Researcher: How does a small helical binder hold on to a surface where modest nonpolar side chains lie among acidic ones? Alanine, valine and proline offer little to bury, and carboxylates are costly to take out of water. That is the problem at this site on a bacterial dUTP diphosphatase.

Target sequence: MSTLRLQLHYPDMPVPQRAHPKDVGLDLTAMAVEPHNERLFFIDTGVSVEPPEGYYVEVVARSSLSKTDFILANSVGIIDPDYRGRIRLALRYLGEESGADAAAELIGRRVAQLILRCREEATVEVVSELGATVRGAGGFGSSGS

Starting minibinder, 63 residues: SLEDEIKEMQKLVDKYGAQFPDSQKLYKKWLKKYKKDPSAVKKNRKELRAIRKILLSQIRANQ

Structure prediction before any mutation:
């Protein structure tokens, strides 16, 4: 069983935890907002992490963020295993004028989740052809066509 | 009152604004807009409170 070490930077903040026992990620709360401008806001989650050897952390938006006018500017946050700084989110506002009202509404709410991932190492081999399969090239685009 | 809320926000910005220049900029822009059209009291109060909440979150983060 691997252990993920968390440092919590606010004494009274919610402890990151799974909303349901089967959830993959730990919920992260928006503890502070740093406005870059009227349309780009950085969210301090108040959390720093130390993943176990062979692991790293991903940070993704919770589904509830889709009900706001924000998107996560970098889609998925890949956190380097040796990064010990505070985990922050970059949120881009897609609404009209200023996102300040919407950003303020996020303070205290769960906005993202933290996922522990095993780091796989693979050597890369560039080839002229891939191995033949029954599916070949036909299935790749046809399910998502 | 909104005027009292502006007075209190101004105190915060006077004390902390240099440390948090982007929040200071948001407040100054809001204040300029408010002075040009003070009639939408409910909207103006909501926007001011949002900027204040953001600034307070930054202050707390740096305690």
């Amino acid at each position: 069983m691997s252990t993920l070490r968390l440092q919590l930077h606010y004494p009274d903040m919610p402890v990151p935890q799974r909303a349901h026992p089967k959830d993959v990620g730990l919920d992260l709360t928006a503890m502070a907002v740093e406005p870059h401008n009227e349309r780009l806001f950085f969210i301090d989650t108040g959390v720093s992490v130390e993943p176990p050897e062979g692991y790293y952390v991903e940070v993704v938006a919770r589904s509830s963020l889709s009900k706001t006018d924000f998107i996560l500017a970098n889609s998925v946050g890949i956190i380097d295993p040796d990064y010990r700084g505070r985990i922050r989110l970059a949120l881009r506002y897609l609404g009209e004028e200023s996102g300040a009202d919407a950003a303020a509404e996020l303070i205290g709410r769960r906005v993202a989740q933290l996922i522990l991932r095993c780091r796989e190492e693979a050597t890369v081999e560039v080839v002229s052809e891939l191995g033949a399969t029954v599916r070949g090239a036909g299935g790749f685009g046809s399910s998502g066509s | 009152s909104l005027e009292d809320e502006i007075k209190e926000m101004q105190k915060l910005v006077d004390k902390y604004g240099a440390q948090f220049p982007d929040s200071q900029k948001l407040y100054k822009k809001w204040l300029k807009k408010y002075k040009k059209d003070p009639s939408a009291v409910k909207k103006n109060r909501k926007e001011l409170r949002a900027i204040r909440k953001i600034l307070l979150s930054q202050i707390r983060a740096n305690q």

Modeller: Every structure here is modelled, and every verdict on binding is a prediction from that model, not a measurement. At the start, the binder's third helix lies across target strand residues Ala32, Val33 and Pro35 and helix residues Ala100, Asp101 and Ala104, reaching Tyr10 and Ile107 in the loops. Its second helix meets the target's Pro35, His36 and Glu38. Each design is made from the best so far, the incumbent, and compared with it.

Researcher: What does K7A do?

Modeller: It scores about level with the starting design, which stays the incumbent. Position 7 is in the binder's first helix, and neither lysine nor alanine keeps in contact with the target, so there is little at the interface to lose.

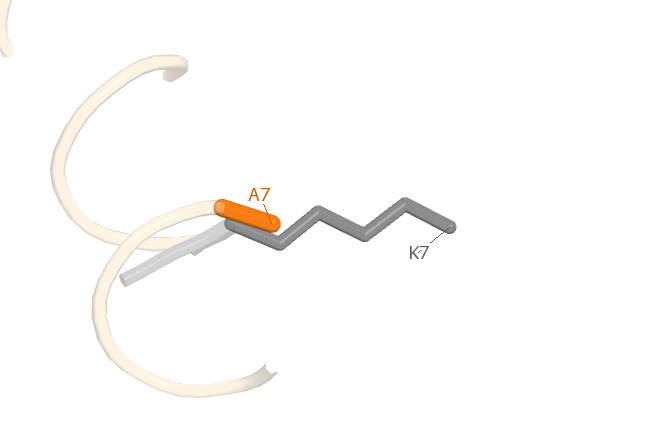
K7A, with the old side chain gray and the new one orange; target residues, blue in these close-ups, are too distant to appear here. The close-ups each come from a single predicted structure, whose polar contacts are dashed; some don't hold up in repeat predictions, and the text doesn't count them.

Researcher: And N62A, near the end of the third helix?

Modeller: The score is about the same, and the edit is not kept. Neither side chain steadily touches the target. Elsewhere, binder Lys29 loses its contact with target Glu38, at no evident cost.

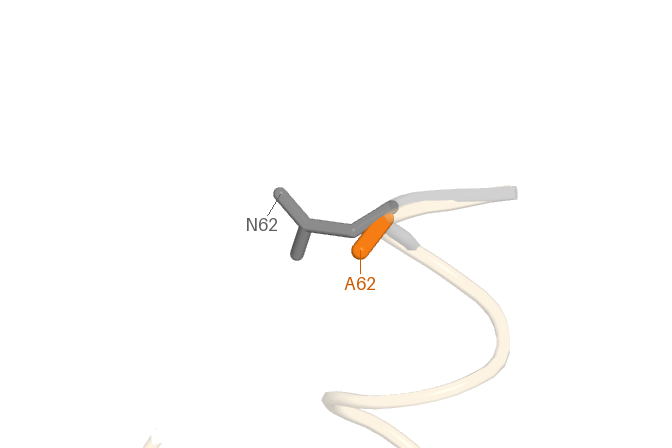
N62A, with no target residue near enough to draw.

Researcher: How does L26K/I54V/R60W fare?

Modeller: It scores far below the incumbent, and no reliable bound arrangement emerges. In the incumbent, binder Leu26 rests on target Pro35, while Ile54 sits among the target's Val33, Pro35, Ala100 and Ala104. Binder Arg60 lies against target Tyr10 and forms a salt bridge with Asp12. Adding charge at a nonpolar contact, shortening a central side chain and removing an ion pair could each hurt, but their effects cannot be separated.

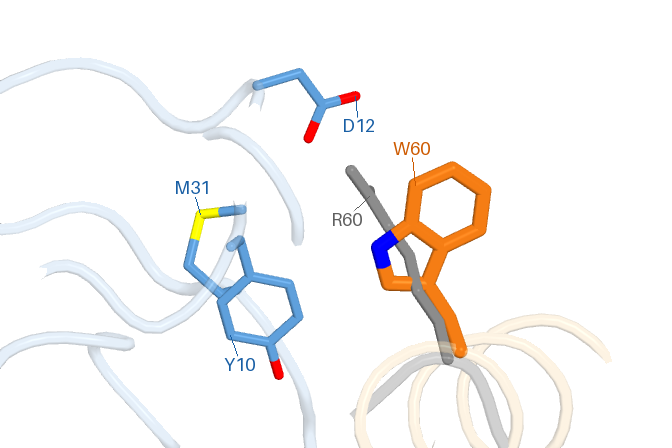
R60W, overlaid on the earlier design's pose, with target Tyr10, Asp12 and Met31.

Researcher: What about K53L in the third helix?

Modeller: That design scores below the incumbent. Binder Lys53 lies along target Ala104 and Ile107, whereas leucine only grazes them. Lysine has a long hydrocarbon stem beneath its charge, and the shorter, branched leucine probably cannot follow the same path.

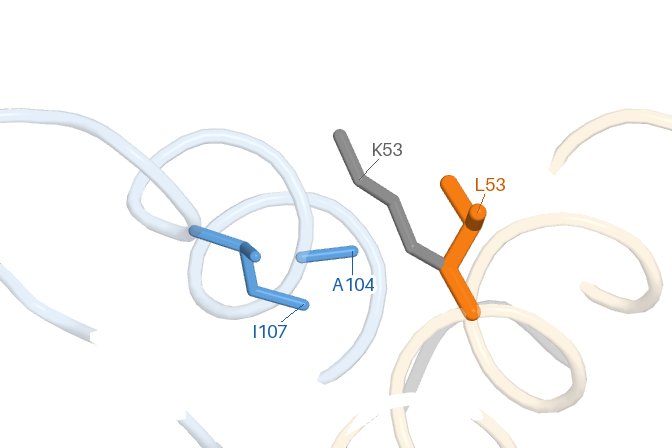
K53L beside target Ala104 and Ile107.

Researcher: What happens with D22E/K53Q/Q58L?

Modeller: The score falls far below the incumbent's, and the binder cannot be placed with confidence. Beforehand, its Asp22 sits against target Pro35 and His36, its Lys53 covers Ala104 and Ile107, and its Gln58 skims the strand from Ala32 to Pro35. Losing the lysine may contribute, given K53L, but the longer acid and the new leucine could matter too.

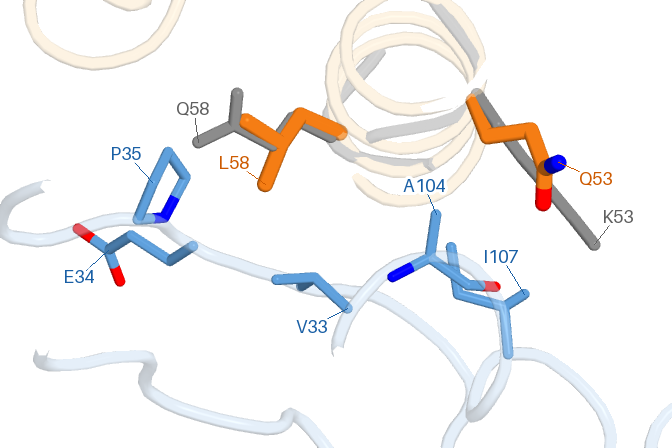
K53Q and Q58L, overlaid on the earlier pose, with target Val33, Glu34, Pro35, Ala104 and Ile107.

Researcher: And K28E in the second helix?

Modeller: It scores above the incumbent and takes its place, so Glu28 is carried forward. Neither lysine nor glutamate here has a lasting contact with the target, so direct contacts do not explain the gain. The charge reversal might alter interactions within the lysine-rich helix, but that is conjecture.

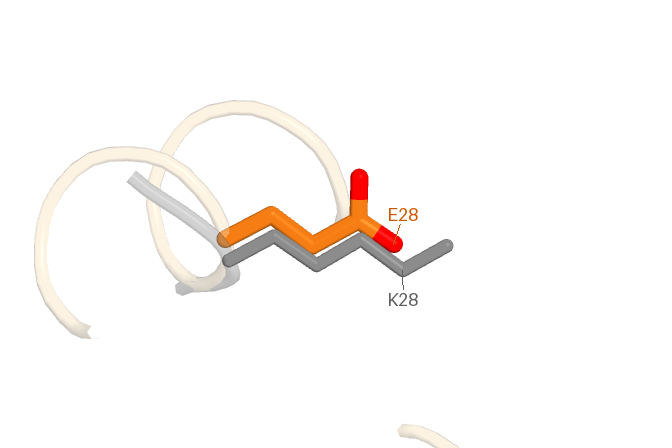
K28E, with no target residue within drawing distance.

Researcher: What comes of K46P?

Modeller: This one scores below the incumbent. Binder Lys46 rests against target Asp101, which proline hardly reaches. The edit removes a positive charge near an acid, and proline also lacks the backbone NH that helices use for hydrogen bonding. Either the lost contact or a disturbed third helix could be responsible.

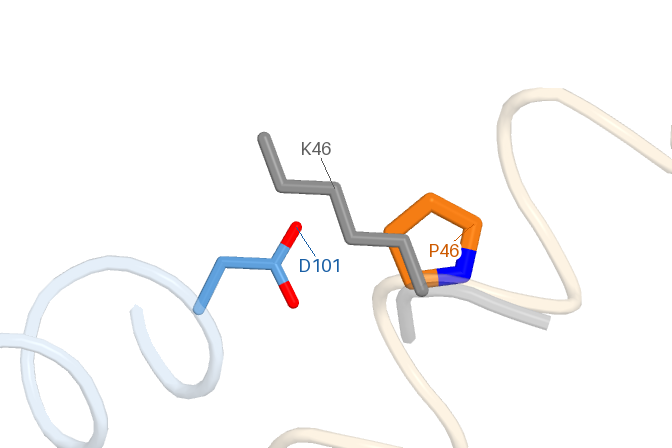
K46P beside target Asp101.

Researcher: How about A50M, a turn further along?

Modeller: It scores far below, with no dependable model of the complex. Binder Ala50 sits directly against Asp101 on the target's helix. When a lone methyl group makes contact, the backbones are usually close, so methionine probably needs more room than there is.

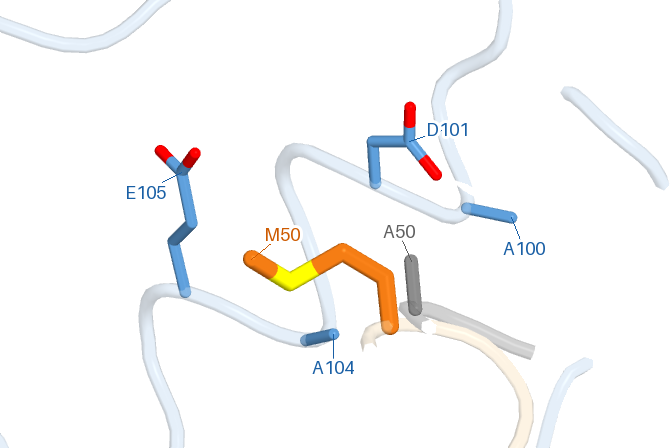
A50M with target Ala100, Asp101, Ala104 and Glu105.

Researcher: What does I54W give?

Modeller: A score far below the incumbent's, and the binder's placement becomes uncertain. Its Ile54 spans Val33 and Pro35 on the target's strand and Ala100 and Ala104 on the target's helix. Tryptophan is also hydrophobic, but its broad, rigid rings probably cannot fit the space that isoleucine fills.

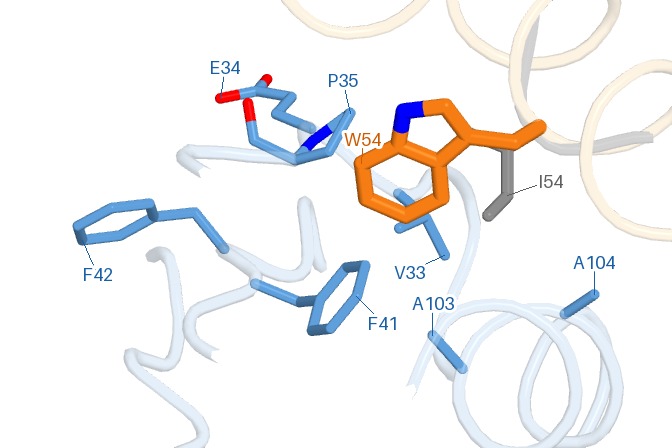
I54W, overlaid on the earlier pose, with target residues including Val33, Pro35, Phe41 and Ala104.

Researcher: And D22S/L26V/A50F?

Modeller: Together they score far below the incumbent and leave no trustworthy bound pose. Serine shortens the binder side chain at target Pro35 and His36, and valine shortens the one that now touches Pro35 and Glu38. Phenylalanine adds bulk where alanine meets target Asp101. Crowding there would agree with A50M, though this design does not isolate it.

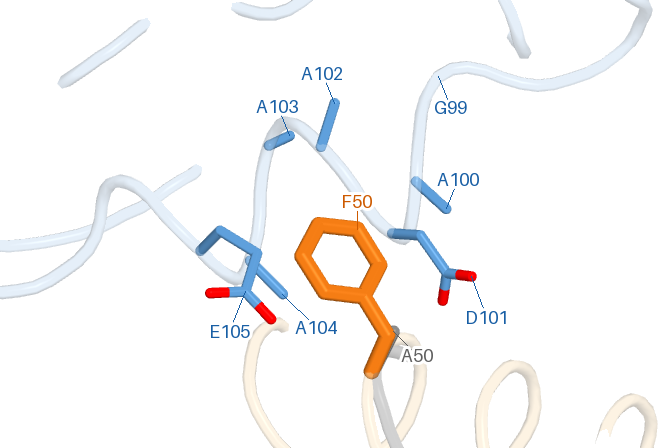
A50F, overlaid on the earlier pose, with the target stretch from Gly99 to Glu105.

Researcher: Where does K53Y land?

Modeller: Far below the incumbent. Tyrosine contacts target Ala104 and Ile107 just as lysine does, so the contacts alone do not account for the drop. Lysine's flexibility, or its charge near an acidic surface, may supply something the ring cannot.

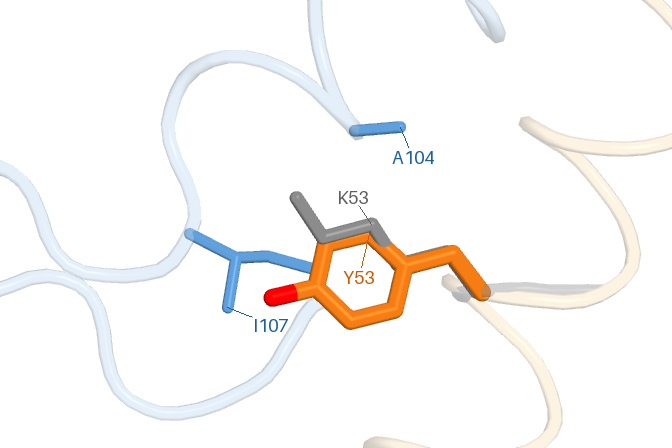
K53Y beside target Ala104 and Ile107.

Researcher: What about D22Y in the second helix?

Modeller: It scores roughly even, and the incumbent stands. Tyrosine keeps aspartate's contacts with target Pro35 and His36, reaches Asn37 and hydrogen-bonds to the backbone of Glu38. However, binder Leu26 and Lys29 come away from target Glu38, and binder Lys46 leaves target Asp101 while binder Glu47 brings a like charge near it. The gains and losses may cancel.

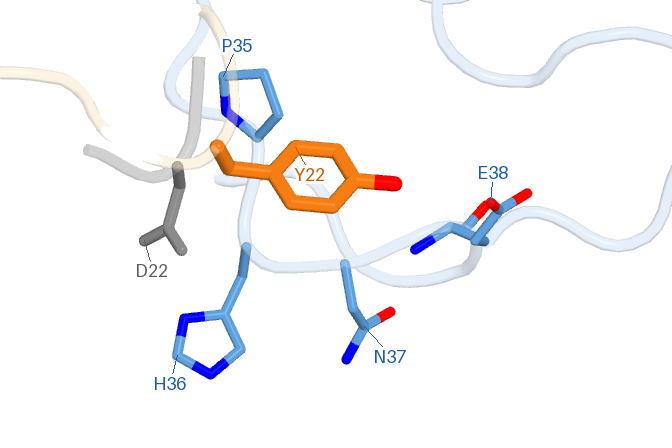
D22Y with target Pro35, His36, Asn37 and Glu38.

Researcher: How does A50H/K53F/S57L do?

Modeller: It scores far below the incumbent, with no convincing placement on the target. Binder Ser57 normally nestles against target Ala32 and hydrogen-bonds to the backbone of Val33, a bond leucine's side chain cannot make. Rings also replace the alanine facing target Asp101 and the lysine along Ala104 and Ile107. All lie on one face of the third helix, and any could spoil its fit.

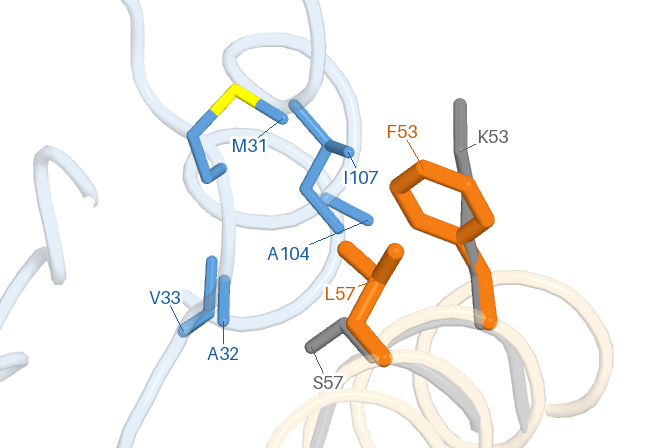
S57L and K53F, overlaid on the earlier pose, with target Met31, Ala32, Val33, Ala104 and Ile107.

Researcher: And K53R, which keeps the charge?

Modeller: Arginine scores below lysine. It retains the contacts with target Ala104 and Ile107 and adds a hydrogen bond to the Ala104 backbone, while binder Leu26 loses touch with target Glu38. Positive charge alone is apparently not enough, and the broader guanidinium group may shift how the binder sits.

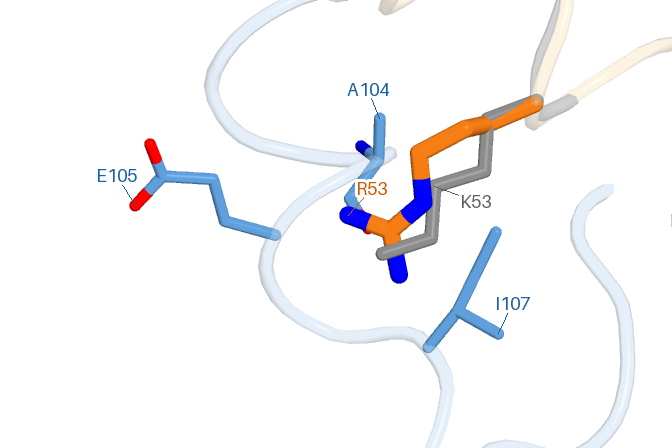
K53R with target Ala104, Glu105 and Ile107.

Researcher: What is the result of L26I/E47Y/R60Y?

Modeller: The design scores below the incumbent. Ile26 preserves the contacts with target Pro35 and Glu38, and Tyr60 the one with target Tyr10. Where Glu47 has no regular partner, Tyr47 touches target Ser98 and Ala100 and hydrogen-bonds to that serine. Binder Gln58 gains target Glu34, but binder Asp22 loses Pro35. These changes do not clearly explain the decline, and no single edit can be blamed.

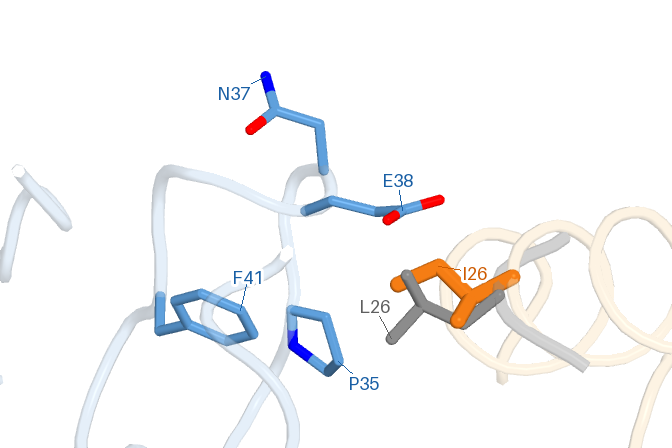
L26I with target Pro35, Asn37, Glu38 and Phe41.

Researcher: How does S57E compare?

Modeller: It scores far below the incumbent. Glutamate still touches target Ala32 and extends to Ile107, but serine's hydrogen bond to the Val33 backbone is gone. Binder Asp22 also loses target Pro35, and binder Lys53 loses Ala104. A small hydroxyl seems to suit this close approach to the strand, whereas a long, charged side chain may push the surfaces out of alignment.

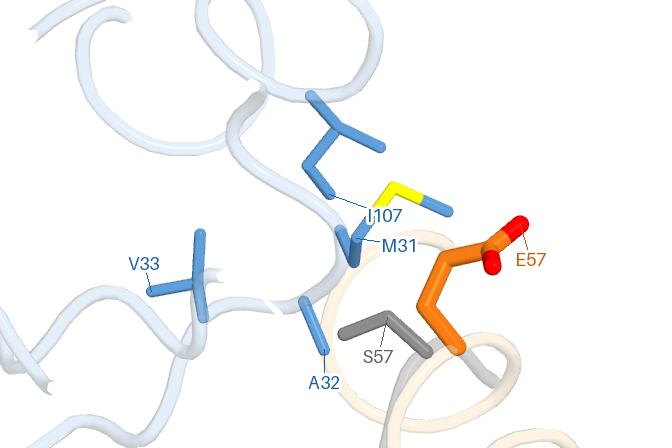
S57E with target Met31, Ala32, Val33 and Ile107.

Researcher: What does D22F do?

Modeller: It scores on a par with the incumbent and is not retained. Like aspartate, phenylalanine lies against target Pro35 and His36. Binder Gln58 picks up target Glu34, but the binder's Leu26, Lys46 and Lys53 lose Glu38, Asp101 and Ala104 respectively, and its Glu47 nears the like-charged Asp101. As with tyrosine, there seems to be room for a ring but no net benefit.

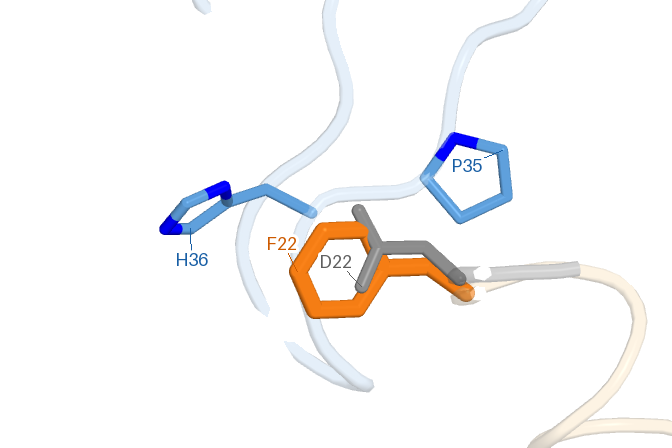
D22F beside target Pro35 and His36.

Researcher: And Q58E in the third helix?

Modeller: This scores above the incumbent, so Glu58 is carried forward with Glu28. Glutamine only brushes target Val33, Glu34 and Pro35, whereas glutamate settles against Glu34. Meanwhile, binder Ala61 loses target Tyr10. Closer packing on the strand may help, but neighbouring carboxylates would ordinarily repel, so the contacts leave this gain largely unexplained.

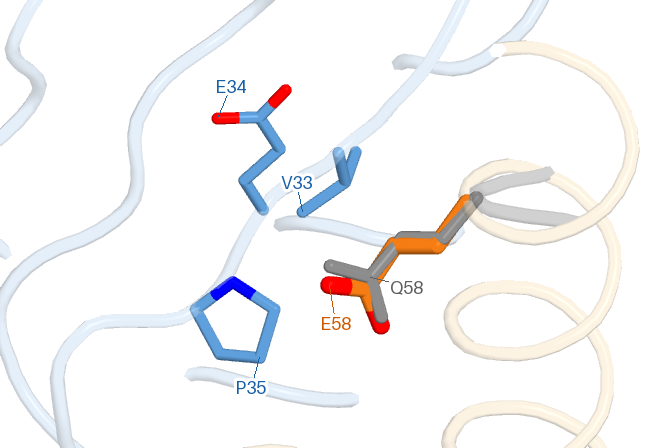
Q58E with target Val33, Glu34 and Pro35.

Researcher: What happens with D22N/W30L/N44H?

Modeller: It scores above the incumbent, and all three edits are kept. Asn22 still lies against target Pro35 and His36 and adds a hydrogen bond to the Pro35 backbone, since its amide can donate to a carbonyl as charged aspartate cannot. Binder positions 30 and 44, in the second and third helices, have no persistent target contact before or after. Elsewhere, binder Lys33 and Lys43 form salt bridges with target Glu38 and Glu97 respectively, although binder Glu47 approaches the like charge of Glu38. The new polar interactions plausibly help, but the credit belongs to the combination.

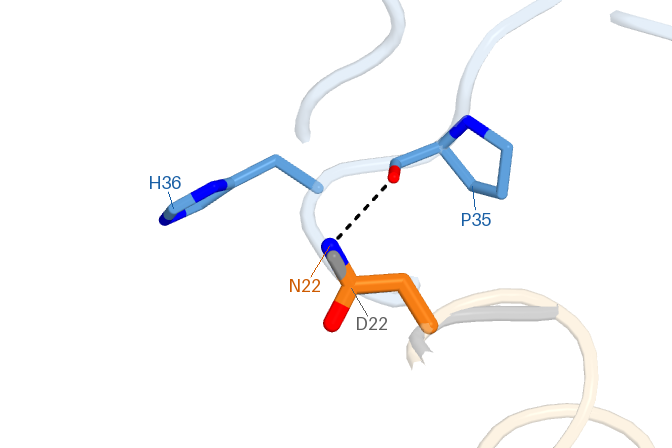
D22N beside target Pro35 and His36.

Researcher: Which design is best overall?

Modeller: The one carrying D22N/K28E/W30L/N44H/Q58E. It scores far above the start, and its interface is predicted with confidence.

Final sequence: SLEDEIKEMQKLVDKYGAQFPNSQKLYEKLLKKYKKDPSAVKKHRKELRAIRKILLSEIRANQ

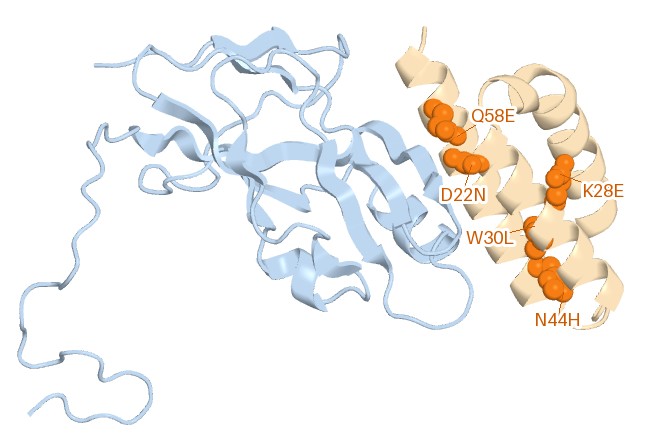
The whole final complex, with the target pale blue, the binder pale orange and side chains that differ from the start as orange spheres.

Researcher: So what does this target want from a binder?

Modeller: The predictions favor a closely fitted face on the binder's third helix. That means a small Ala50 against target Ala100 and Asp101, and an aliphatic Ile54 among Val33, Pro35, Ala100 and Ala104. It also means Ser57, with its hydroxyl at the target's Val33 backbone, and a flexible Lys53 along target Ala104 and Ile107, where leucine, tyrosine and even arginine score lower.

Around that centre, the favored design places Leu26 on target Pro35 and Arg60 on target Tyr10, though neither is edited alone. Binder position 22 tolerates rings, but the best combination has a hydrogen-bonding asparagine there. Lysines meet the target's acidic rim: Lys29 and Lys33 at Glu38, Lys43 at Glu97, and Lys46 at Asp101. Yet glutamate is favored at binder positions 28 and 58, so more positive charge is no general rule.

For predicted binding, the things to avoid are extra bulk at binder positions 50, 54 and 57, replacing Lys53, and proline at 46. An added contact is best judged alongside those lost elsewhere, because a new hydrogen bond can accompany a higher, level or lower score.